# Interface mutations in a minibinder against a Streptomyces STAS domain protein

The starting design was a helical minibinder of 69 residues that had no reliably defined position on its target, a STAS domain-containing protein from Streptomyces. The target sequence may represent a single domain of that protein.

Starting design: QNEFEEIIEKMEKAGMGDELKPYKKGFRRLKEIAEKVKDEKAKKKLEELIEEIVEIWQDILEELLEEAS

Target: MDATQPIVVRIAGNVTPADVPRLCDELCAQLMDTDATEAICDVGELGRPDLAAVNAVARLQLTARRMGCRILLRNAAPELRALLDLAGLGEAARPIAPARAGPGAGRDPSPD

Structure prediction before any mutation:
């Protein structure tokens, strides 16, 4: 058995809705050729952290999950992380994992 | 919106309430923000953004519900 390495899908520049199917197809093709259970979505070169980028990450997560794989984000800008947290898509390996640990925050209001 | 609430009900009946927490918290927060916005253009834009986020959530939650079935 070969050493298992995560698949890396890179999102760079400004994401448009047209890019999403291509990114998902690229991920699918790579996952079909391996037994990987994790894939990395590298967003360090993302030009604009907006909802189009959030949608692209979410679609990649859904695509990977359908293939028994989970997405891990790498190099996310603070603004993108904030949007992902708002959408429930933070650093959780699957959408069902908690976005953050620790109950210490309690019931306190979030910063706006 | 109607479809989002239906999925939430199905997941709660299936005992998956813990998996809903991040999405329900995010939805409640977004709705609260939208209710406080006074600028009608900004409010409409925020409501459109909320709808886009909800569609993403619906796809994810439907997949999770099918796995639990």
């Amino acid at each position: 058995m070969d050493a298992t390495q995560p698949i890396v899908v890179r999102i760079a520049g400004n994401v448009t809705p047209a890019d999403v199917p291509r990114l998902c197809d690229e991920l699918c093709a790579q996952l079909m050729d391996t037994d990987a259970t994790e894939a990395i979505c590298d967003v360090g070169e993302l030009g604009r952290p907006d909802l189009a980028a959030v949608n692209a990450v979410a679609r990649l997560q859904l695509t990977a999950r359908r293939m028994g794989c989970r997405i891990l984000l790498r190099n996310a800008a603070p603004e993108l992380r904030a949007l992902l947290d708002l959408a429930g898509l933070g650093e959780a390996a699957r959408p069902i994992a908690p976005a953050r640990a620790g109950p210490g925050a309690g019931r306190d209001p979030s910063p706006d | 919106q109607n479809e989002f609430e239906e999925i939430i009900e199905k997941m709660e009946k299936a005992g998956m309430g813990d998996e809903l927490k991040p999405y329900k918290k995010g939805f409640r927060r977004l709705k609260e923000i939208a209710e406080k916005v006074k600028d009608e253009k900004a409010k409409k834009k925020l409501e459109e953004l909320i709808e886009e986020i909800v569609e993403i959530w619906q796809d994810i939650l439907e997949e999770l519900l099918e796995e639990a079935s």

All structures, and the direction of every change in binding, were computational predictions that were not checked by experiment. Each round introduced binder mutations into the best design so far, called the template, and was compared with it.

## Positions along binder helices 2 and 3

In round 1, Arg29Tyr in helix 2 and Ile56Met in helix 3 together ranked about the same as the starting design. An aromatic ring replaced a positive charge, and a flexible side chain replaced a branched one, but the binder's placement remained too uncertain to assign contacts.

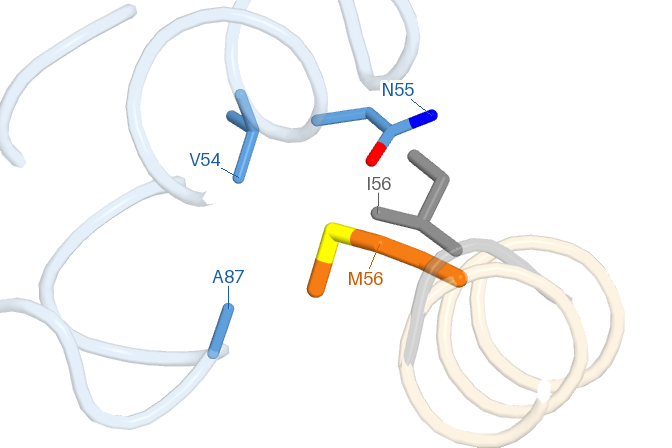
Ile56Met near target Val54, Asn55 and Ala87, with the old side chain in gray (superposed on the new pose), the new one in orange and target residues in blue. Dashes in these pictures mark polar contacts in a single prediction; the text goes by what most predictions agree on, which may be fewer bonds.

Round 2 paired Ile56Leu with Leu64Met, both in helix 3, and was predicted to be neutral. This model did allow contacts to be read: Leu56 rested against target Val54 and Asn55, and Met64 grazed target Arg65. These brought no advantage in rank, and the template was retained.

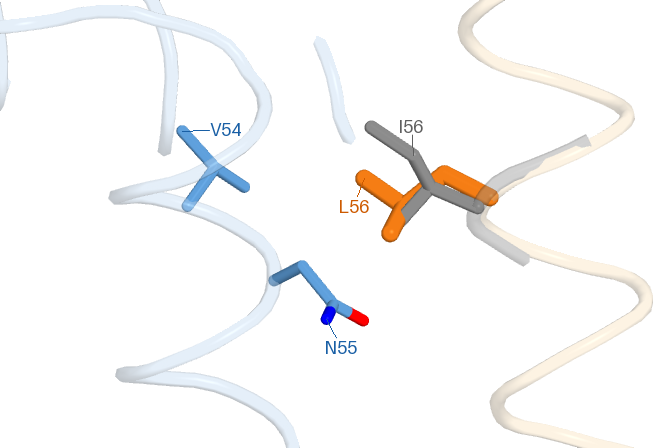
Ile56Leu beside target Val54 and Asn55, with the old binder superposed on the new pose.

Tyr23Phe, in round 3, was predicted to be tolerated. It removed the hydroxyl from an aromatic ring in helix 2, and the binding orientation stayed unresolved.

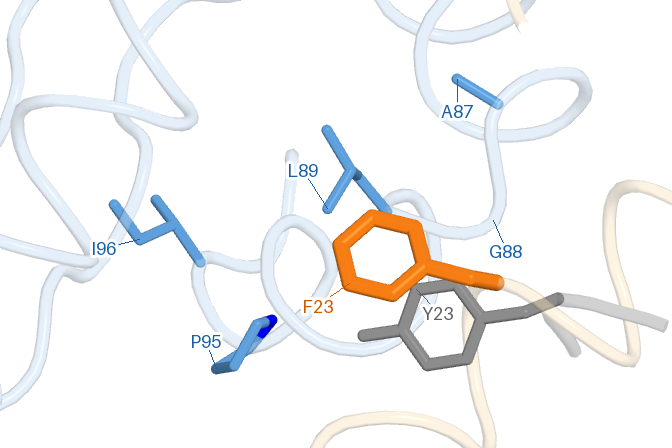
Tyr23Phe with target Ala87, Gly88, Leu89, Pro95 and Ile96.

Round 4 introduced Leu30Trp, which left the ranking essentially unchanged. A much larger hydrophobic group on helix 2 was not enough to settle the binder on the target.

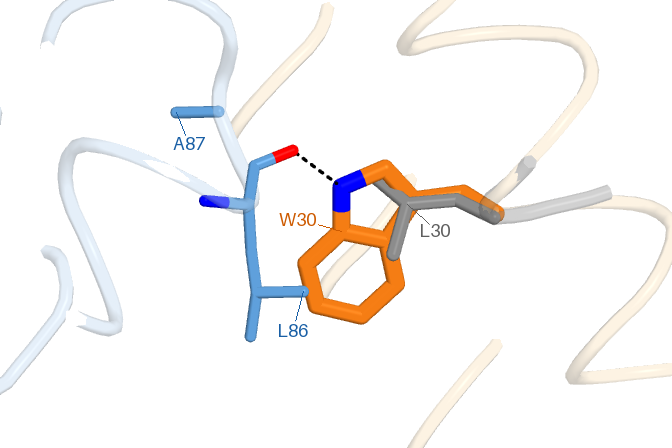
Leu30Trp near target Leu86 and Ala87, with the old binder superposed.

In round 5, Glu63Asp was predicted to bind about as well as the template. The helix 3 side chain became shorter and kept its negative charge, but neither version had identifiable partners.

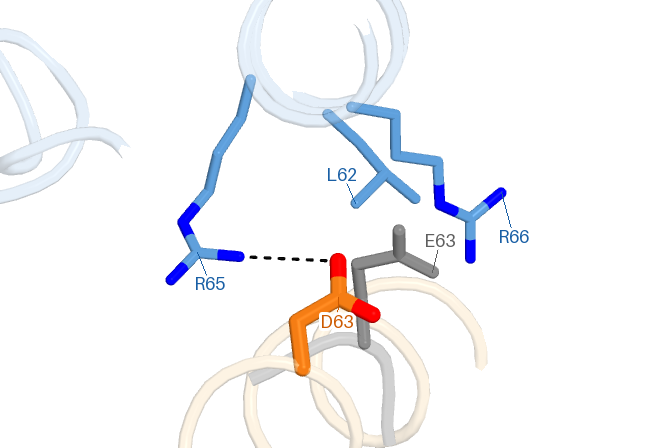
Glu63Asp with target Leu62, Arg65 and Arg66.

Glu19Asp and Leu30Ile, combined in round 6, ranked level with the template. Both were conservative changes in helix 2, one shortening an acid and the other moving a hydrophobic branch, and the placement remained uncertain.

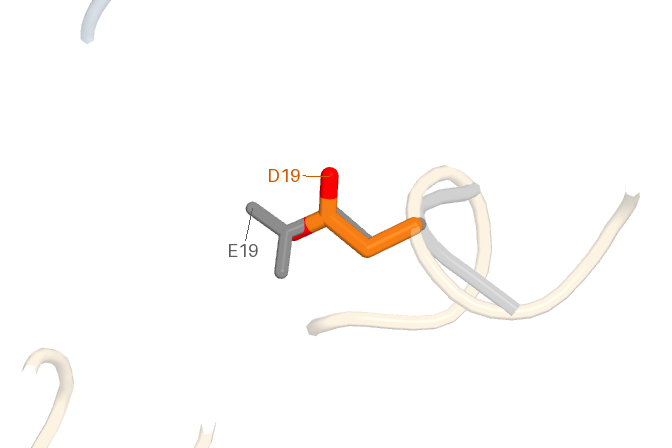
Glu19Asp with the old binder superposed and no target residue near enough to draw.

Round 7 combined Arg29Gln with Leu64Met and was predicted to have little effect. Removing a charge from helix 2 and making a helix 3 side chain more flexible produced no dependable interface.

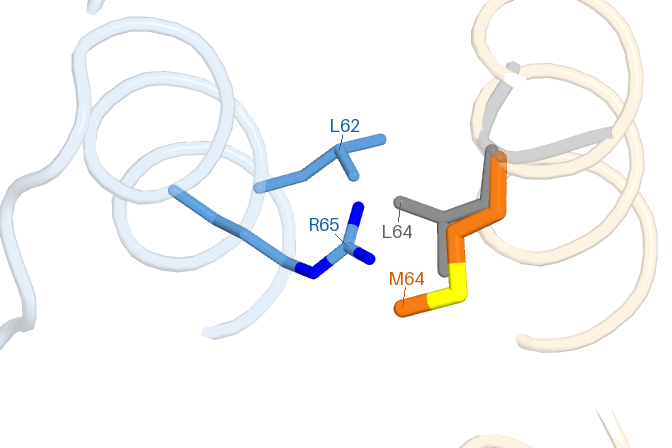
Leu64Met near target Leu62 and Arg65, with the old binder superposed.

In round 8, Glu19Asp with Leu49Val ranked about the same. Shortening a side chain on each helix left the orientation undefined, and the starting design remained the template.

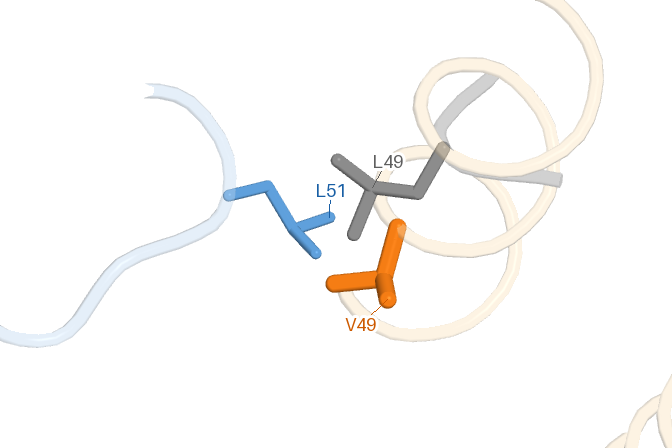
Leu49Val beside target Leu51.

## The surface around target Leu51 and Ala87

Gly26Ala, in round 9, was predicted to stabilize the complex greatly and became the template. The previously unplaced binder now had a defined pose, with Ala26 of helix 2 lightly touching target Leu86, Ala87 and Gly88, where a helix gives way to a loop. So light a contact seemed insufficient to explain the gain. Alanine favors helices much more than glycine does, so it may have steadied helix 2 while remaining small enough for a close approach.

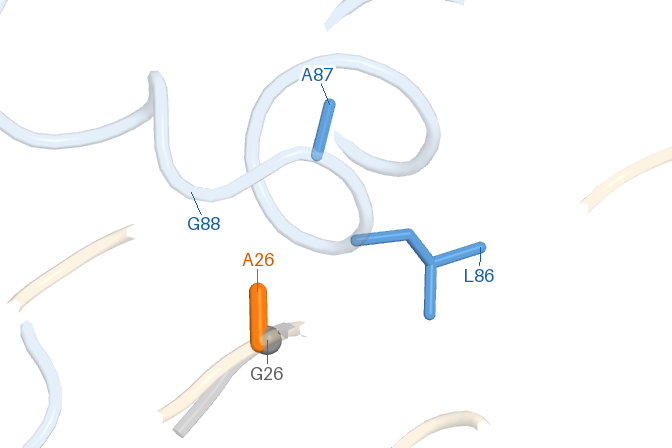
Gly26Ala with target Leu86, Ala87 and Gly88.

In round 10, Leu49Trp was predicted to bind worse and was not kept. Leu49 in helix 3 lay against target Leu51, whereas tryptophan also reached target Leu83 and Leu86. The wider hydrophobic contact did not help, possibly because the bulky ring disturbed the fit of neighboring side chains.

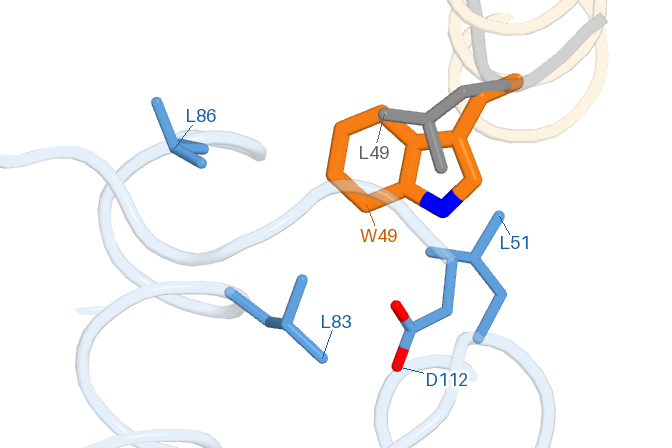
Leu49Trp with target Leu51, Leu83, Leu86 and Asp112.

## The target helix bearing Arg59, Leu62, Arg65 and Arg66

Round 11 introduced Glu67Asp, which ranked about the same as the template and was not adopted. Glu67, near the end of helix 3, lay alongside target Arg66. Aspartate preserved that contact and added a salt bridge to the same arginine. Such an ion pair may contribute little at the edge of an interface, where water competes for both charges.

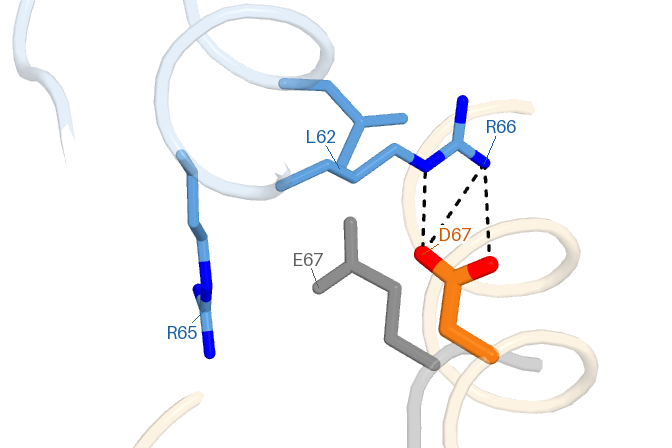
Glu67Asp with target Leu62, Arg65 and Arg66.

Lys25Arg and Ile60Leu, in round 12, were predicted to be tolerated, leaving the template unchanged. Neither residue at binder position 25 engaged the target consistently. Ile60 sat against target Ala58 and Leu62, and leucine extended this contact to target Arg59. Elsewhere, binder Arg29 gained a salt bridge to target Asp85. The additions brought no net benefit, although position 60 appeared to accept either aliphatic isomer.

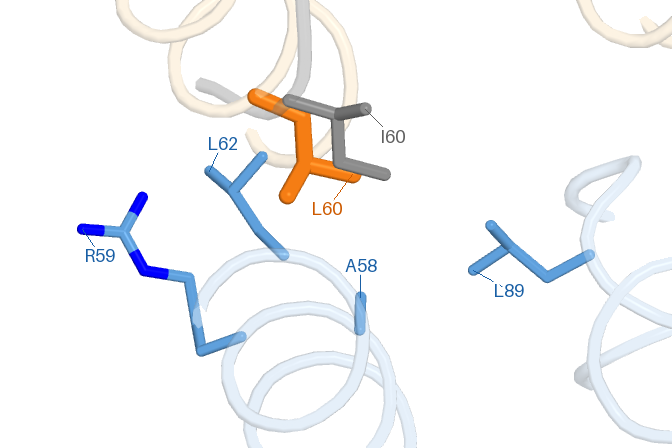
Ile60Leu with target Ala58, Arg59, Leu62 and Leu89.

In round 13, Ala26Asp with Glu63Ser was predicted to be severely damaging and was discarded. In the template, Ala26 had brushed target Leu86 through Gly88, while Glu63 had formed salt bridges with target Arg59 and Arg66 and leaned on target Leu62. The variant no longer had a reliable pose. Aspartate may have put a charge against a largely nonpolar surface, and serine could not maintain the ion pairs, but the two effects were not separated.

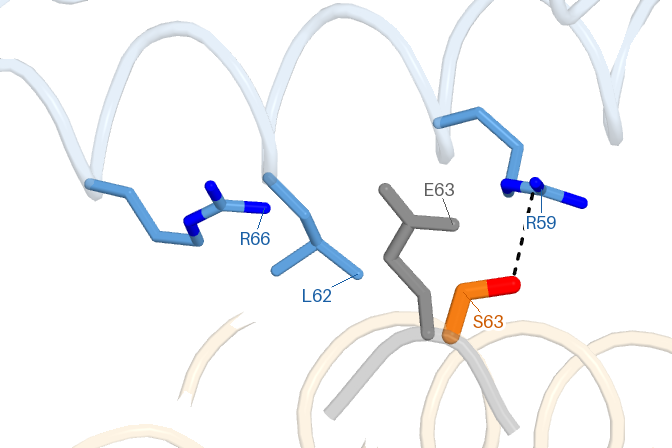
Glu63Ser with target Arg59, Leu62 and Arg66.

Leu64Asn, in round 14, ranked far worse and was rejected. Leucine had nestled against target Leu62 and Arg65, whereas asparagine offered only a hydrogen bond to that arginine. The salt bridge from binder Glu19 to target Arg65 also disappeared. The new polar bond apparently could not compensate for the lost hydrophobic packing and ion pair.

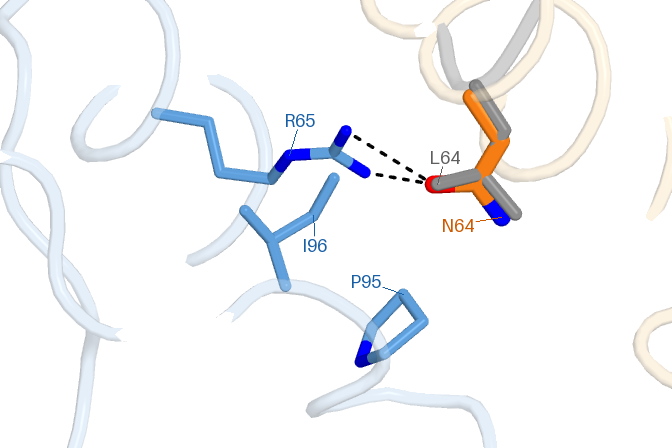
Leu64Asn near target Arg65, Pro95 and Ile96, with the old binder superposed.

Round 15 combined Asp59Gly with Glu67Asp and was predicted to be advantageous, so both mutations entered the template. Binder position 59 made only glancing contact with target Arg59 before and after, while Asp67 again added a salt bridge to target Arg66. Because Glu67Asp alone had been neutral on the same template, the gain probably depended on Asp59Gly, by itself or in combination. The contacts did not show why.

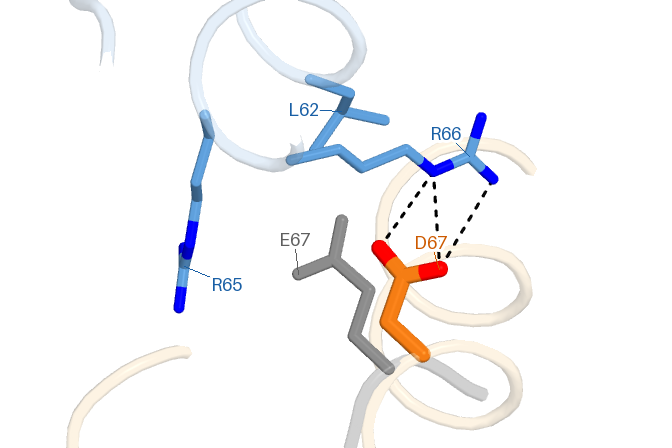
Glu67Asp beside target Leu62, Arg65 and Arg66.

## The target segment from Leu83 to Leu89

In round 16, Ile53Tyr was predicted to destabilize the complex strongly, and isoleucine was retained. Ile53 in helix 3 contacted target Leu51 and Ala87. Tyrosine kept these partners, reached target Leu86 and formed a hydrogen bond to the backbone of target Leu83. The added contacts did not explain the loss, but as at position 49, a large aromatic ring may have fitted poorly in a space suited to an aliphatic side chain.

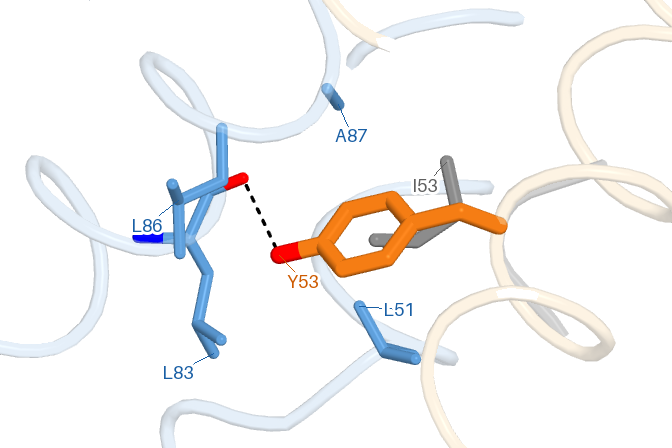
Ile53Tyr with target Leu51, Leu83, Leu86 and Ala87.

Tyr23His and Glu63Asp, in round 17, ranked far worse and were not carried forward. Tyr23 had rested on target Leu89, whereas the smaller, more polar histidine only skimmed target Ala87, Gly88 and Leu89. Asp63 preserved the salt bridges to target Arg59 and Arg66 and the contact with target Leu62. Looser packing at position 23 was therefore the likelier cause. A cost from the shorter acid could not be excluded, since its neutral result in round 5 came from a binder with no settled pose.

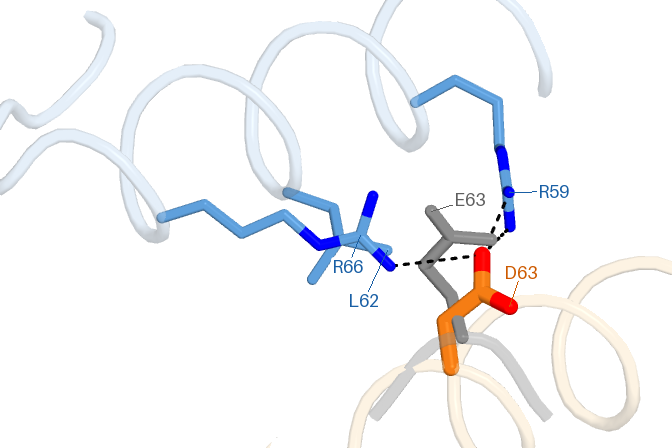
Glu63Asp with target Arg59, Leu62 and Arg66.

In round 18, Trp57Asp was predicted to bind better and was adopted. Trp57 in helix 3 had lain against target Ala87 and formed a hydrogen bond to its backbone. Aspartate kept the contact but lost the bond. Meanwhile, binder Ile60 gained contact with target Arg59, and binder Leu64 lost contact with target Leu62. Removing the bulky ring may have let helix 3 settle differently, although the contacts gave no evidence that the negative charge itself helped.

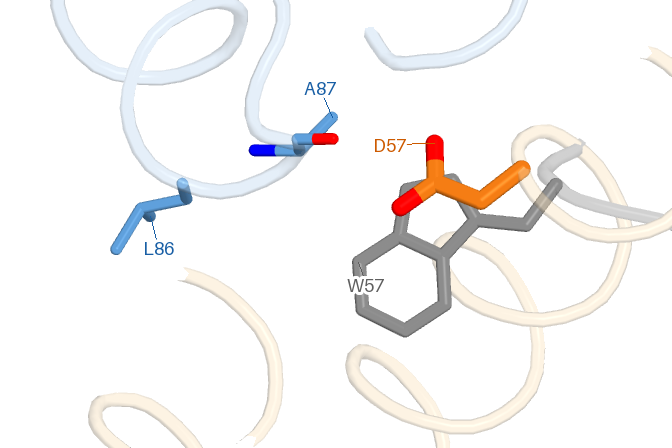
Trp57Asp with target Leu86 and Ala87.

## The interface as a whole

The best design came from round 18 and carried Gly26Ala, Trp57Asp, Asp59Gly and Glu67Asp. It ranked far better than the starting design, and its interface was predicted with confidence.

Final design: QNEFEEIIEKMEKAGMGDELKPYKKAFRRLKEIAEKVKDEKAKKKLEELIEEIVEIDQGILEELLEDAS

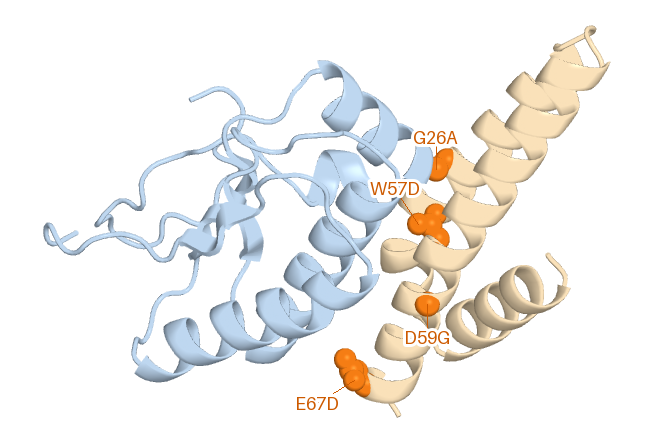
The final complex, with the target in pale blue, the binder in pale orange and side chains that differ from the start as orange spheres.

The predictions favored an aliphatic face on binder helix 3. Leu49, Ile53 and Ile56, flanked by Glu52, gathered around target Leu51. Ile53 also reached target Leu86 and Ala87, Ile56 met target Asn55, and Ile60 covered target Ala58, Arg59 and Leu62. On helix 2, the favored arrangement placed a small alanine at position 26 against target Ala87, Leu30 against target Leu86, and Tyr23 against target Leu89.

Around this core, acidic binder residues complemented the target's arginines: Glu19 paired with target Arg65, and Glu63 and Asp67 with target Arg66. Binder position 64, beside target Arg65, favored hydrophobic leucine over asparagine. Aspartate was preferred to tryptophan at binder position 57, while glycine at 59 was supported only in the company of Asp67.

The predictions disfavored large aromatic residues at binder positions 49 and 53, a short polar residue at 64, and the combinations of Ala26Asp with Glu63Ser and Tyr23His with Glu63Asp. Extra contacts or hydrogen bonds did not reliably improve the ranking. Overall, the models favored modestly sized nonpolar side chains against target Leu51, Leu86 and Ala87, with acids within reach of the target's arginines.